Interviewer: The target is isoform 2 of isochorismatase domain-containing protein 2: MAAARPSLGRVLPGSSVLFLCDMQEKFRHNIAYFPQIVSVAARMLKVARLLEVPVMLTEQYPQGLGPTVPELGTEGLRPLAKTCFSMVPALQQELDSRPQLRSVLLCGIEAQACILDPRSYPGLALTSLYPQNTTLDLLDRGLQVHVVVDACSSRSQVDRLVALARMRQSGAFLSTSEGLILQLVGDAVHPQFKEIQKLIKEPAPDSGLLGLFQGQNSLLH

The starting binder is a nanobody, numbered sequentially along its chain: QVQLVESGGGLVQAGGSLRLSCAASGATSSIKYFTWFRQAPGKEREFVAAVDNSDGWTTYLPSVKGRFTISRDNAKNTVYLQMSSLKPEDTAVYYCGGSDSIFFYYKKDIKYWGQGTQVTVSS

Co-folded model of the target and the binder:
């Protein structure tokens, strides 16, 4: 059995999964453009429900970082709770159960998750010495990754720029939410097209991405 | 290896209550989530409720939240769906399901299905 290489960036609902990562209460004031990326991720979730794209919801150390923010609209989804060291085995089991999976659409926080005050969380501070990047782990498994750039952020715009560049250089696609939504629906004859059209009629909020391209186009190279 | 048998369906007036049962037998330790789905005539089977077999965590379709309660009796290996404040739009065949995946709300991720029990809500 040979796995097909995902070289063309094609995204289909039947072989895709939406990841909603770590958009939790304690990150509200620590993540650049947090309200905007949550708004875009919520739109992606509504589309995923309409198109029956499965959704993986993750939470980093929810006892300390709190639950997923309610405005994301994740009622009904079971969060996969993780620490910096233990995320991969539980995620691997769920991904292995889906042999037709080709693509991951990634929303949320991509920066290192366990950077906390060591005096408050001493055991968790040690785990931040070995950060994990969900995108790189998925690419190592041979999956095509689409980073939903208007639904992904970090602690700062500098960290965000560097993370996006690293992910692109590693083989991930940088995609907008609207571009992915239109690719998933395929054409105007889709039974859900009218409902999806309503969801994208309003523009995505400005999440500060255009300023990242000024002076250099490293994300385009 | 796992058998799921539903019972308790029937005819009920709007505003009434009904309790569905799902008796599970066989290698049920492999089930992470017990679920209820329903299928109205001419529509696709849709998720209604789930309970996590290990810790009792529950979730519901938004349109039934507050009216339906899923529960489990570990000693009897039975899952219940207590339905109250029933509406005509709740009319459907109700299916018990078992899943080993966190994607339990998709019918494709249900490993074991019961044969279904009819619920009819008259106005």
């Amino acid at each position: 059995m040979a796995a097909a290489r995902p070289s063309l960036g094609r995204v289909l609902p039947g072989s895709s999964v939406l990841f909603l990562c770590d958009m939790q209460e304690k990150f509200r004031h620590n993540i650049a453009y947090f309200p905007q990326i949550v708004s875009v991720a919520a739109r992606m979730l509504k589309v995923a429900r309409l198109l029956e794209v499965p959704v993986m919801l993750t939470e980093q150390y929810p006892q300390g970082l709190g639950p997923t923010v309610p405005e994301l609209g994740t009622e009904g989804l079971r969060p996969l709770a993780k620490t910096c060291f233990s995320m991969v085995p539980a995620l691997q089991q769920e991904l292995d159960s889906r042999p037709q999976l080709r693509s991951v659409l990634l929303c949320g926080i991509e920066a290192q998750a366990c950077i906390l005050d060591p005096r408050s969380y001493p055991g968790l501070a040690l785990t931040s010495l070995y950060p994990q990047n969900t995108t790189l782990d998925l690419l190592d498994r041979g999956l095509q990754v689409h980073v939903v750039v208007d639904a992904c952020s970090s602690r700062s715009q500098v960290d965000r720029l560097v993370a996006l560049a690293r992910m692109r250089q590693s083989g991930a696609f940088l995609s907008t939410s609207e571009g992915l939504i239109l690719q998933l629906v395929g054409d105007a004859v889709h039974p859900q097209f009218k409902e999806i059209q309503k969801l994208i009629k309003e523009p995505a909020p400005d999440s500060g991405l255009l300023g990242l391209f000024q002076g250099q186009n490293s994300l385009l190279h | 290896q796992v058998q799921l048998v539903e019972s308790g369906g029937g005819l009920v007036q709007a505003g009434g209550s009904l309790r569905l049962s799902c008796a599970a037998s066989g290698a049920t330790s492999s089930i992470k989530y017990f679920t209820w789905f329903r299928q109205a005539p001419g529509k696709e089977r849709e998720f209604v409720a789930a309970v996590d077999n290990s810790d009792g965590w529950t979730t519901y379709l938004p349109s039934v939240k507050g009216r339906f309660t899923i529960s489990r009796d570990n000693a009897k290996n039975t899952v219940y769906l207590q339905m109250s404040s029933l509406k005509p739009e709740d009319t459907a065949v109700y299916y018990c399901g078992g899943s080993d995946s966190i994607f339990f709300y998709y019918k494709k991720d249900i490993k074991y299905w019961g044969q279904g029990t009819q619920v009819t809500v008259s106005s």

How does it sit?

Designer: Every structure and binding outcome here comes from computation, not experiment. In CDR2, Asp52 and Asp55 form salt bridges with target Arg78, Trp57 rests against target Leu77 and Arg78, and Thr59 hydrogen-bonds to the target's Gly76 backbone. CDR3 covers the target's Glu52 to Met56 stretch and reaches its Glu94 and Arg98.

Interviewer: Which way does predicted affinity move with asparagine in place of Phe103?

Designer: Upward, making this the running best. The CDR3 ring lay against target Val17, Pro54, Val55, Met56 and Arg98. Asparagine keeps the Pro54 contact and hydrogen-bonds to Arg98 and the Val55 backbone, which may outweigh the lost packing.

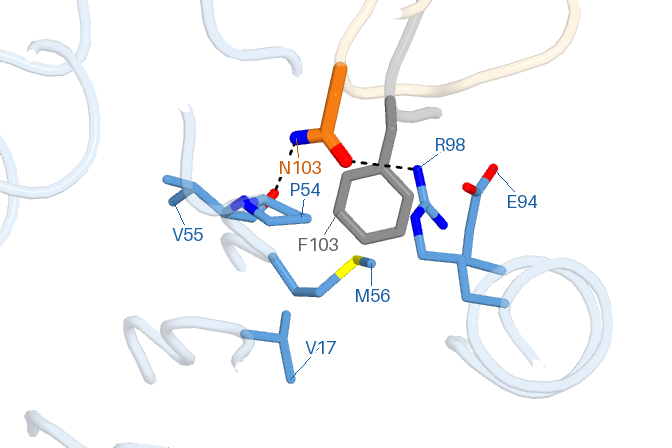
Asparagine in place of Phe103 near target Val55 and Arg98, with the old side chain gray, the new one orange and target residues blue. Each close-up shows one of several predicted models, with close polar atoms joined by dashes; the text counts only contacts that most of the models share.

Interviewer: True or false: with tryptophan in place of Ile102 and aspartate in place of Phe104, predicted binding is less tight.

Designer: True, by a wide margin. Tryptophan reaches target Leu91 but loses isoleucine's backbone hydrogen bond to target Glu94. Aspartate trades contact with target Gly76 for a salt bridge to target Arg98, which loses its hydrogen bonds to binder Ser101 and Asn103. Either edit could be responsible.

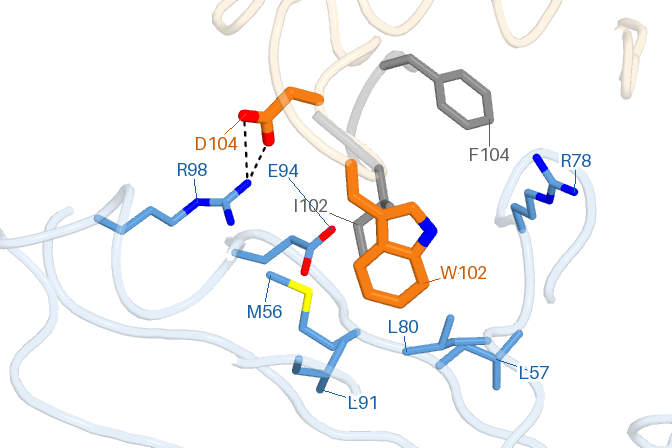
Tryptophan at 102 and aspartate at 104, with target Leu91, Glu94 and Arg98.

Interviewer: Do glutamine in place of Trp57 and leucine in place of Ile102 disrupt the modelled association?

Designer: Yes, severely. No reliable pose emerges, so the new contacts are unknown. Both original residues supplied hydrophobic packing, Trp57 against target Leu77 and Ile102 against target Met56 and Leu80.

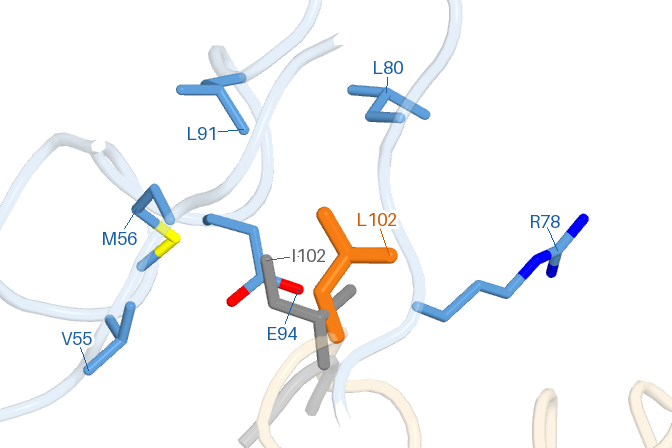
Leucine at 102, with target Met56, Leu80 and Glu94.

Interviewer: Where does expected affinity go with tyrosine in place of Asp52, valine in place of Ile102 and tryptophan in place of Phe104?

Designer: Steeply downward, and the binder's placement is uncertain. Tyrosine cannot reproduce aspartate's salt bridge to target Arg78, but the two CDR3 size changes could matter as much.

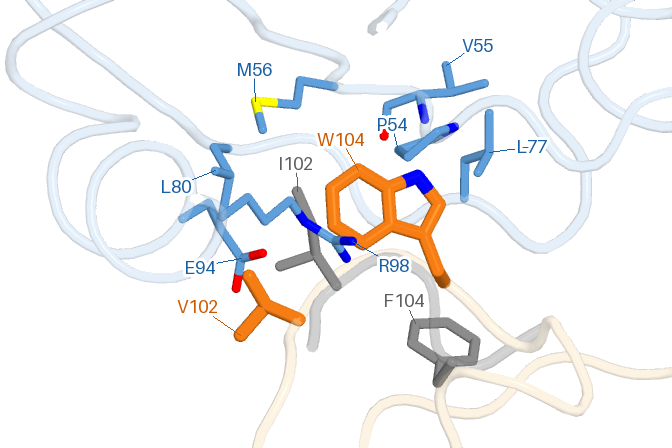
Valine at 102 and tryptophan at 104, with target Met56, Leu77 and Leu80.

Interviewer: True or false: valine in place of Thr59 and aspartate in place of Phe104 loosen predicted binding.

Designer: True, greatly, with no trustworthy pose. Both original residues touched target Gly76. Valine lacks threonine's hydrogen-bonding hydroxyl, and aspartate swaps a ring for a charge; their effects are inseparable here.

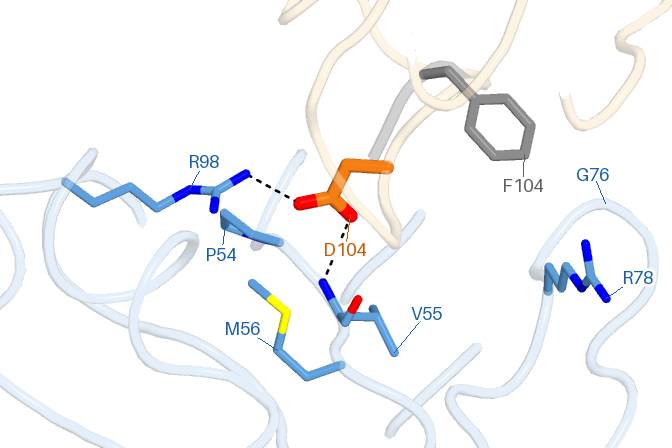
Aspartate at 104, with target Gly76, Arg78 and Arg98.

Interviewer: Is the computed association disrupted by leucine in place of Trp57?

Designer: Yes, heavily. Leucine still touches target Arg78 but misses Leu77, and binder Asn103 loses its hydrogen bond to target Arg98. New polar contacts elsewhere don't compensate. The broad indole seems necessary to span both target residues.

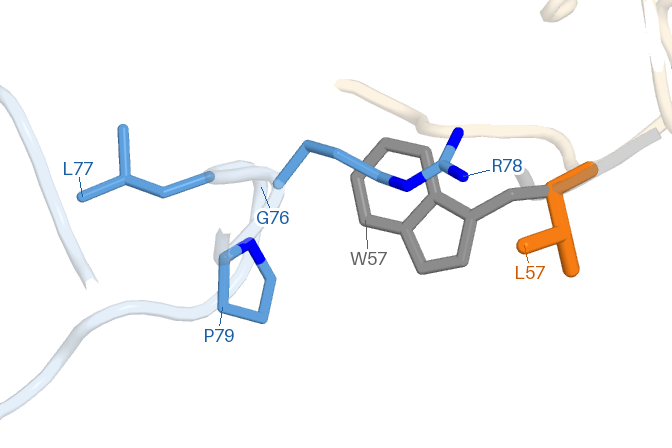
Leucine at 57, with target Leu77 and Arg78.

Interviewer: How does predicted affinity respond to proline in place of Asp55 and proline in place of Thr59?

Designer: It falls sharply. One salt bridge to target Arg78 disappears, and position 59 still touches target Gly76 but without a hydrogen bond. Two prolines may also strain CDR2.

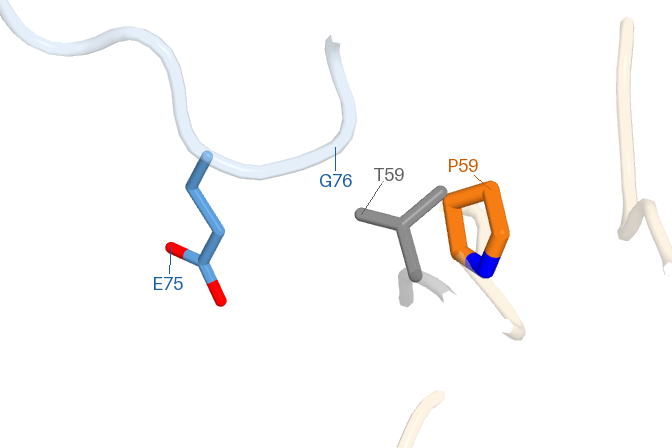
Proline at 59, with target Glu75 and Gly76.

Interviewer: True or false: leucine in place of Ile102, alone, is expected to bind less tightly than the running best.

Designer: True. Leucine keeps target Leu80 and the backbone bond to Glu94, but exchanges contact with target Met56 for Arg78. The side chains are isomers, so shape probably matters here as well as hydrophobicity.

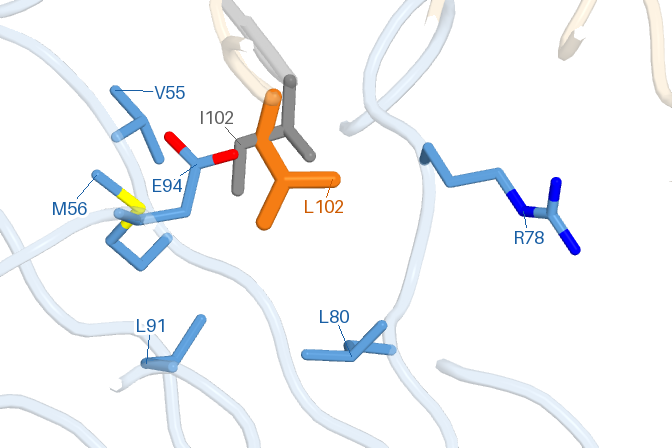
Leucine at 102, with target Met56, Arg78, Leu80 and Glu94.

Interviewer: Do phenylalanine in place of Ser101, valine in place of Ile102 and serine in place of Lys108 disrupt the modelled association?

Designer: Yes, badly, and the binder shifts. Phenylalanine gains packing but gives up serine's hydrogen bond to target Arg98. Valine loses target Met56 and Leu80, and serine only grazes target Glu52, whose backbone the lysine had bonded.

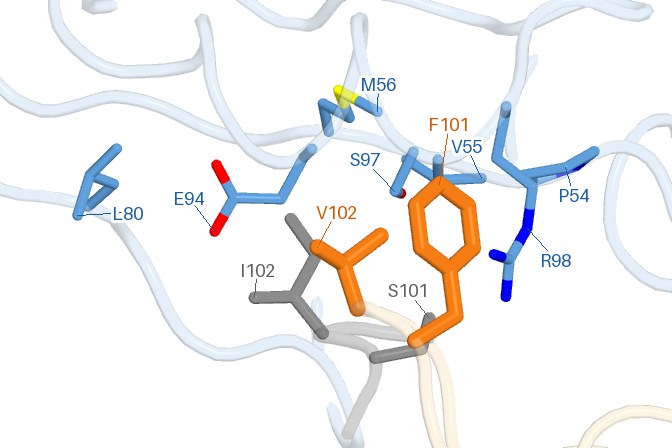
Phenylalanine at 101 and valine at 102, with target Met56, Glu94 and Arg98.

Interviewer: Which direction does computed affinity take with tyrosine in place of Asp52, phenylalanine in place of Thr59 and methionine in place of Asn103?

Designer: Far downward, without a dependable pose. The edits remove polar groups that engaged target Arg78, Gly76, Val55 and Arg98, though no single loss can be blamed.

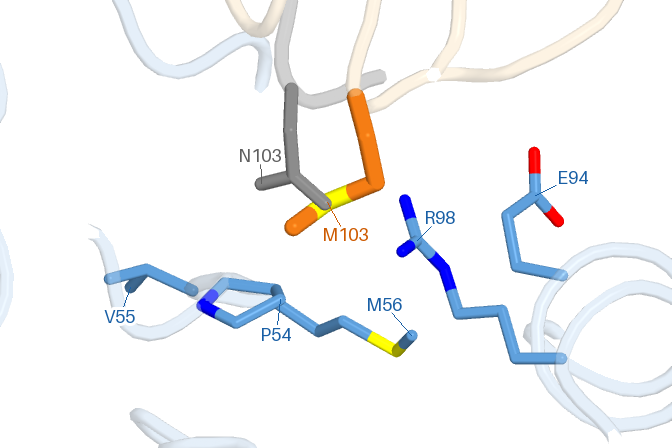
Methionine at 103, with target Pro54, Val55 and Arg98.

Interviewer: True or false: arginine in place of Lys108 and tyrosine in place of Asp109 weaken predicted binding.

Designer: False; it tightens, and this becomes the running best. Arginine keeps lysine's contacts with target Glu52 and adds a salt bridge. Aspartate was by now only brushing target Arg98, whereas tyrosine settles against target Pro54, a natural partner for an aromatic ring. Either CDR3 edit, or both, may help.

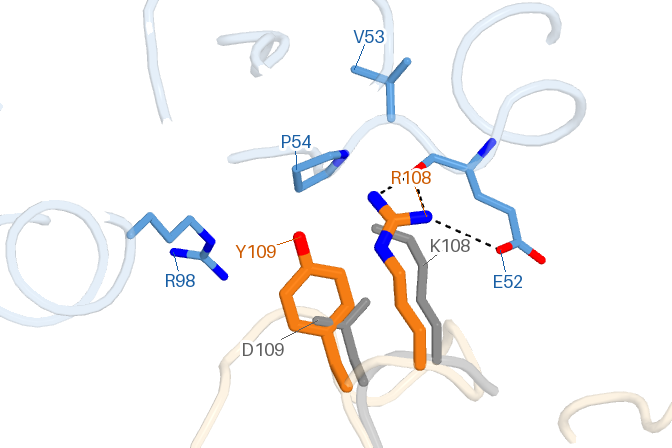
Arginine at 108 and tyrosine at 109, with target Glu52, Pro54 and Arg98.

Interviewer: Do asparagine in place of Thr59, leucine in place of Asn103 and tryptophan in place of Phe104 disrupt the predicted association?

Designer: Yes, drastically, and the pose is unresolved. Leucine's side chain cannot make asparagine's hydrogen bonds, and the other edits alter both residues lying against target Gly76. The cause remains open.

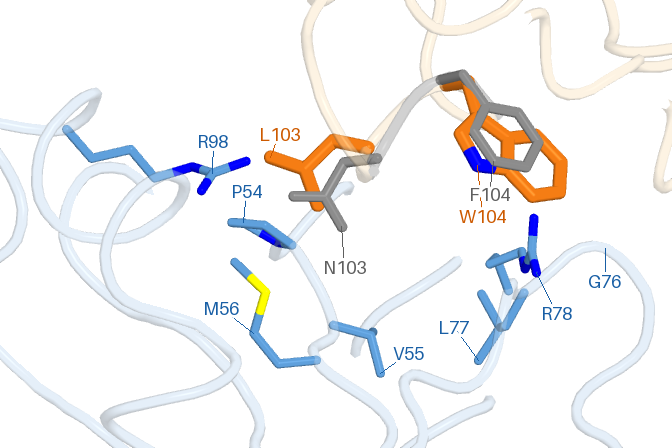
Leucine at 103 and tryptophan at 104, laid onto the earlier design's pose, with target Val55, Gly76 and Arg98.

Interviewer: Where does modelled affinity head with tyrosine in place of Ser101, isoleucine in place of Asn103 and phenylalanine in place of Tyr106?

Designer: A long way down, with no credible placement. The original residues hydrogen-bonded to target Arg98 and the backbones of target Ala48, Val53 and Val55. Those bonds may be lost, but that is only inference.

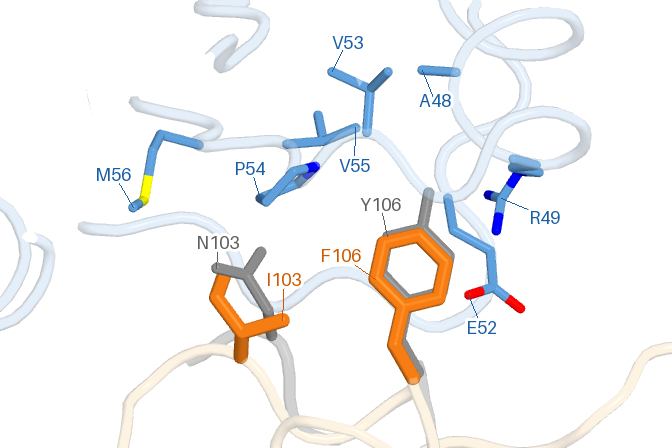
Isoleucine at 103 and phenylalanine at 106, with target Ala48, Val53 and Val55.

Interviewer: True or false: valine in place of Ile102 and isoleucine in place of Tyr109 make expected binding weaker.

Designer: True, much weaker. The shorter valine keeps target Leu80 and Glu94 but loses Arg78, while isoleucine leaves target Pro54 and scarcely meets Arg98. Packing thins at both sites, which plausibly explains the drop.

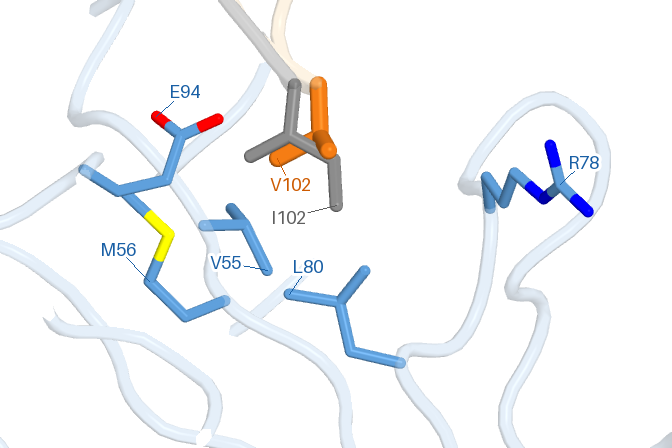
Valine at 102, with target Arg78, Leu80 and Glu94.

Interviewer: Do lysine in place of Ser54, phenylalanine in place of Asn103 and leucine in place of Tyr106 disrupt the computed association?

Designer: No, they promote it, giving a new running best. Position 54, in CDR2, has no stable target contact before or after. Phenylalanine trades hydrogen bonds for packing against target Val17, Pro54, Val55, Met56 and Glu94. Leucine gives up tyrosine's backbone bonds and lies against target Glu52 and Pro54. Binder Tyr33 now engages target Arg78, though Arg108 loses its salt bridge and Thr59 its hydrogen bond. Since asparagine beat phenylalanine earlier, the preference at 103 may depend on its neighbors.

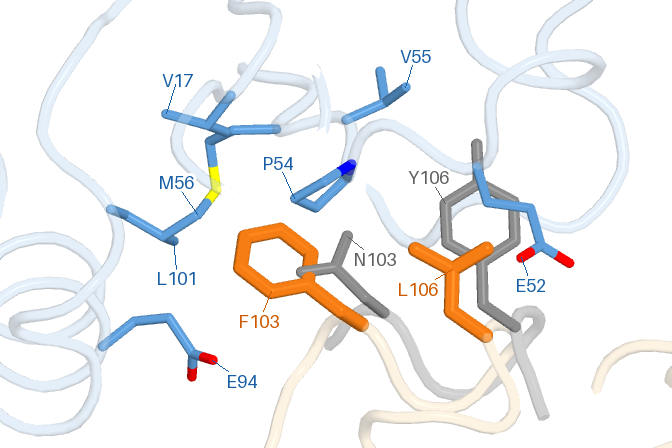
Phenylalanine at 103 and leucine at 106, with target Val17, Glu52, Pro54 and Met56.

Interviewer: Which design is best overall?

Designer: The one from that step: QVQLVESGGGLVQAGGSLRLSCAASGATSSIKYFTWFRQAPGKEREFVAAVDNKDGWTTYLPSVKGRFTISRDNAKNTVYLQMSSLKPEDTAVYYCGGSDSIFFYLKRYIKYWGQGTQVTVSS

It differs from the start by Lys54, Leu106, Arg108 and Tyr109, with Phe103 restored. Its interface is modelled confidently, and it is predicted to bind far better.

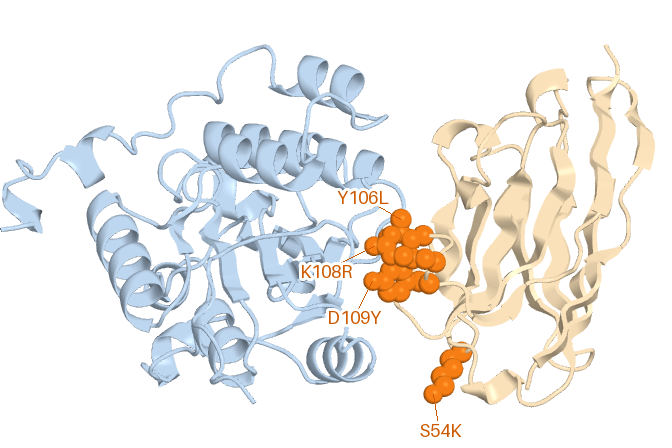
The whole final complex, target pale blue and binder pale orange, with side chains that differ from the start as orange spheres.

Interviewer: What does this target want from a binder?

Designer: The predictions favor surrounding target Arg78 with binder Asp52, Asp55, Tyr33 and Trp57, whose large ring also covers target Leu77. In CDR3, they favor a small polar Ser101 between target Glu94 and Arg98, and isoleucine at 102 against target Met56 and Leu80. Position 103 takes asparagine or phenylalanine, depending on context. Binder Leu106, Arg108 and Tyr109 suit the surface around target Glu52 and Pro54, although none was tested alone.

The clearest things to avoid are leucine at binder positions 57 and 102. Replacing binder Asp52, Asp55, Thr59, Ser101 or Phe104, or putting an aliphatic side chain at 103, also accompanied large predicted losses, but always alongside other edits, so those warnings are less certain.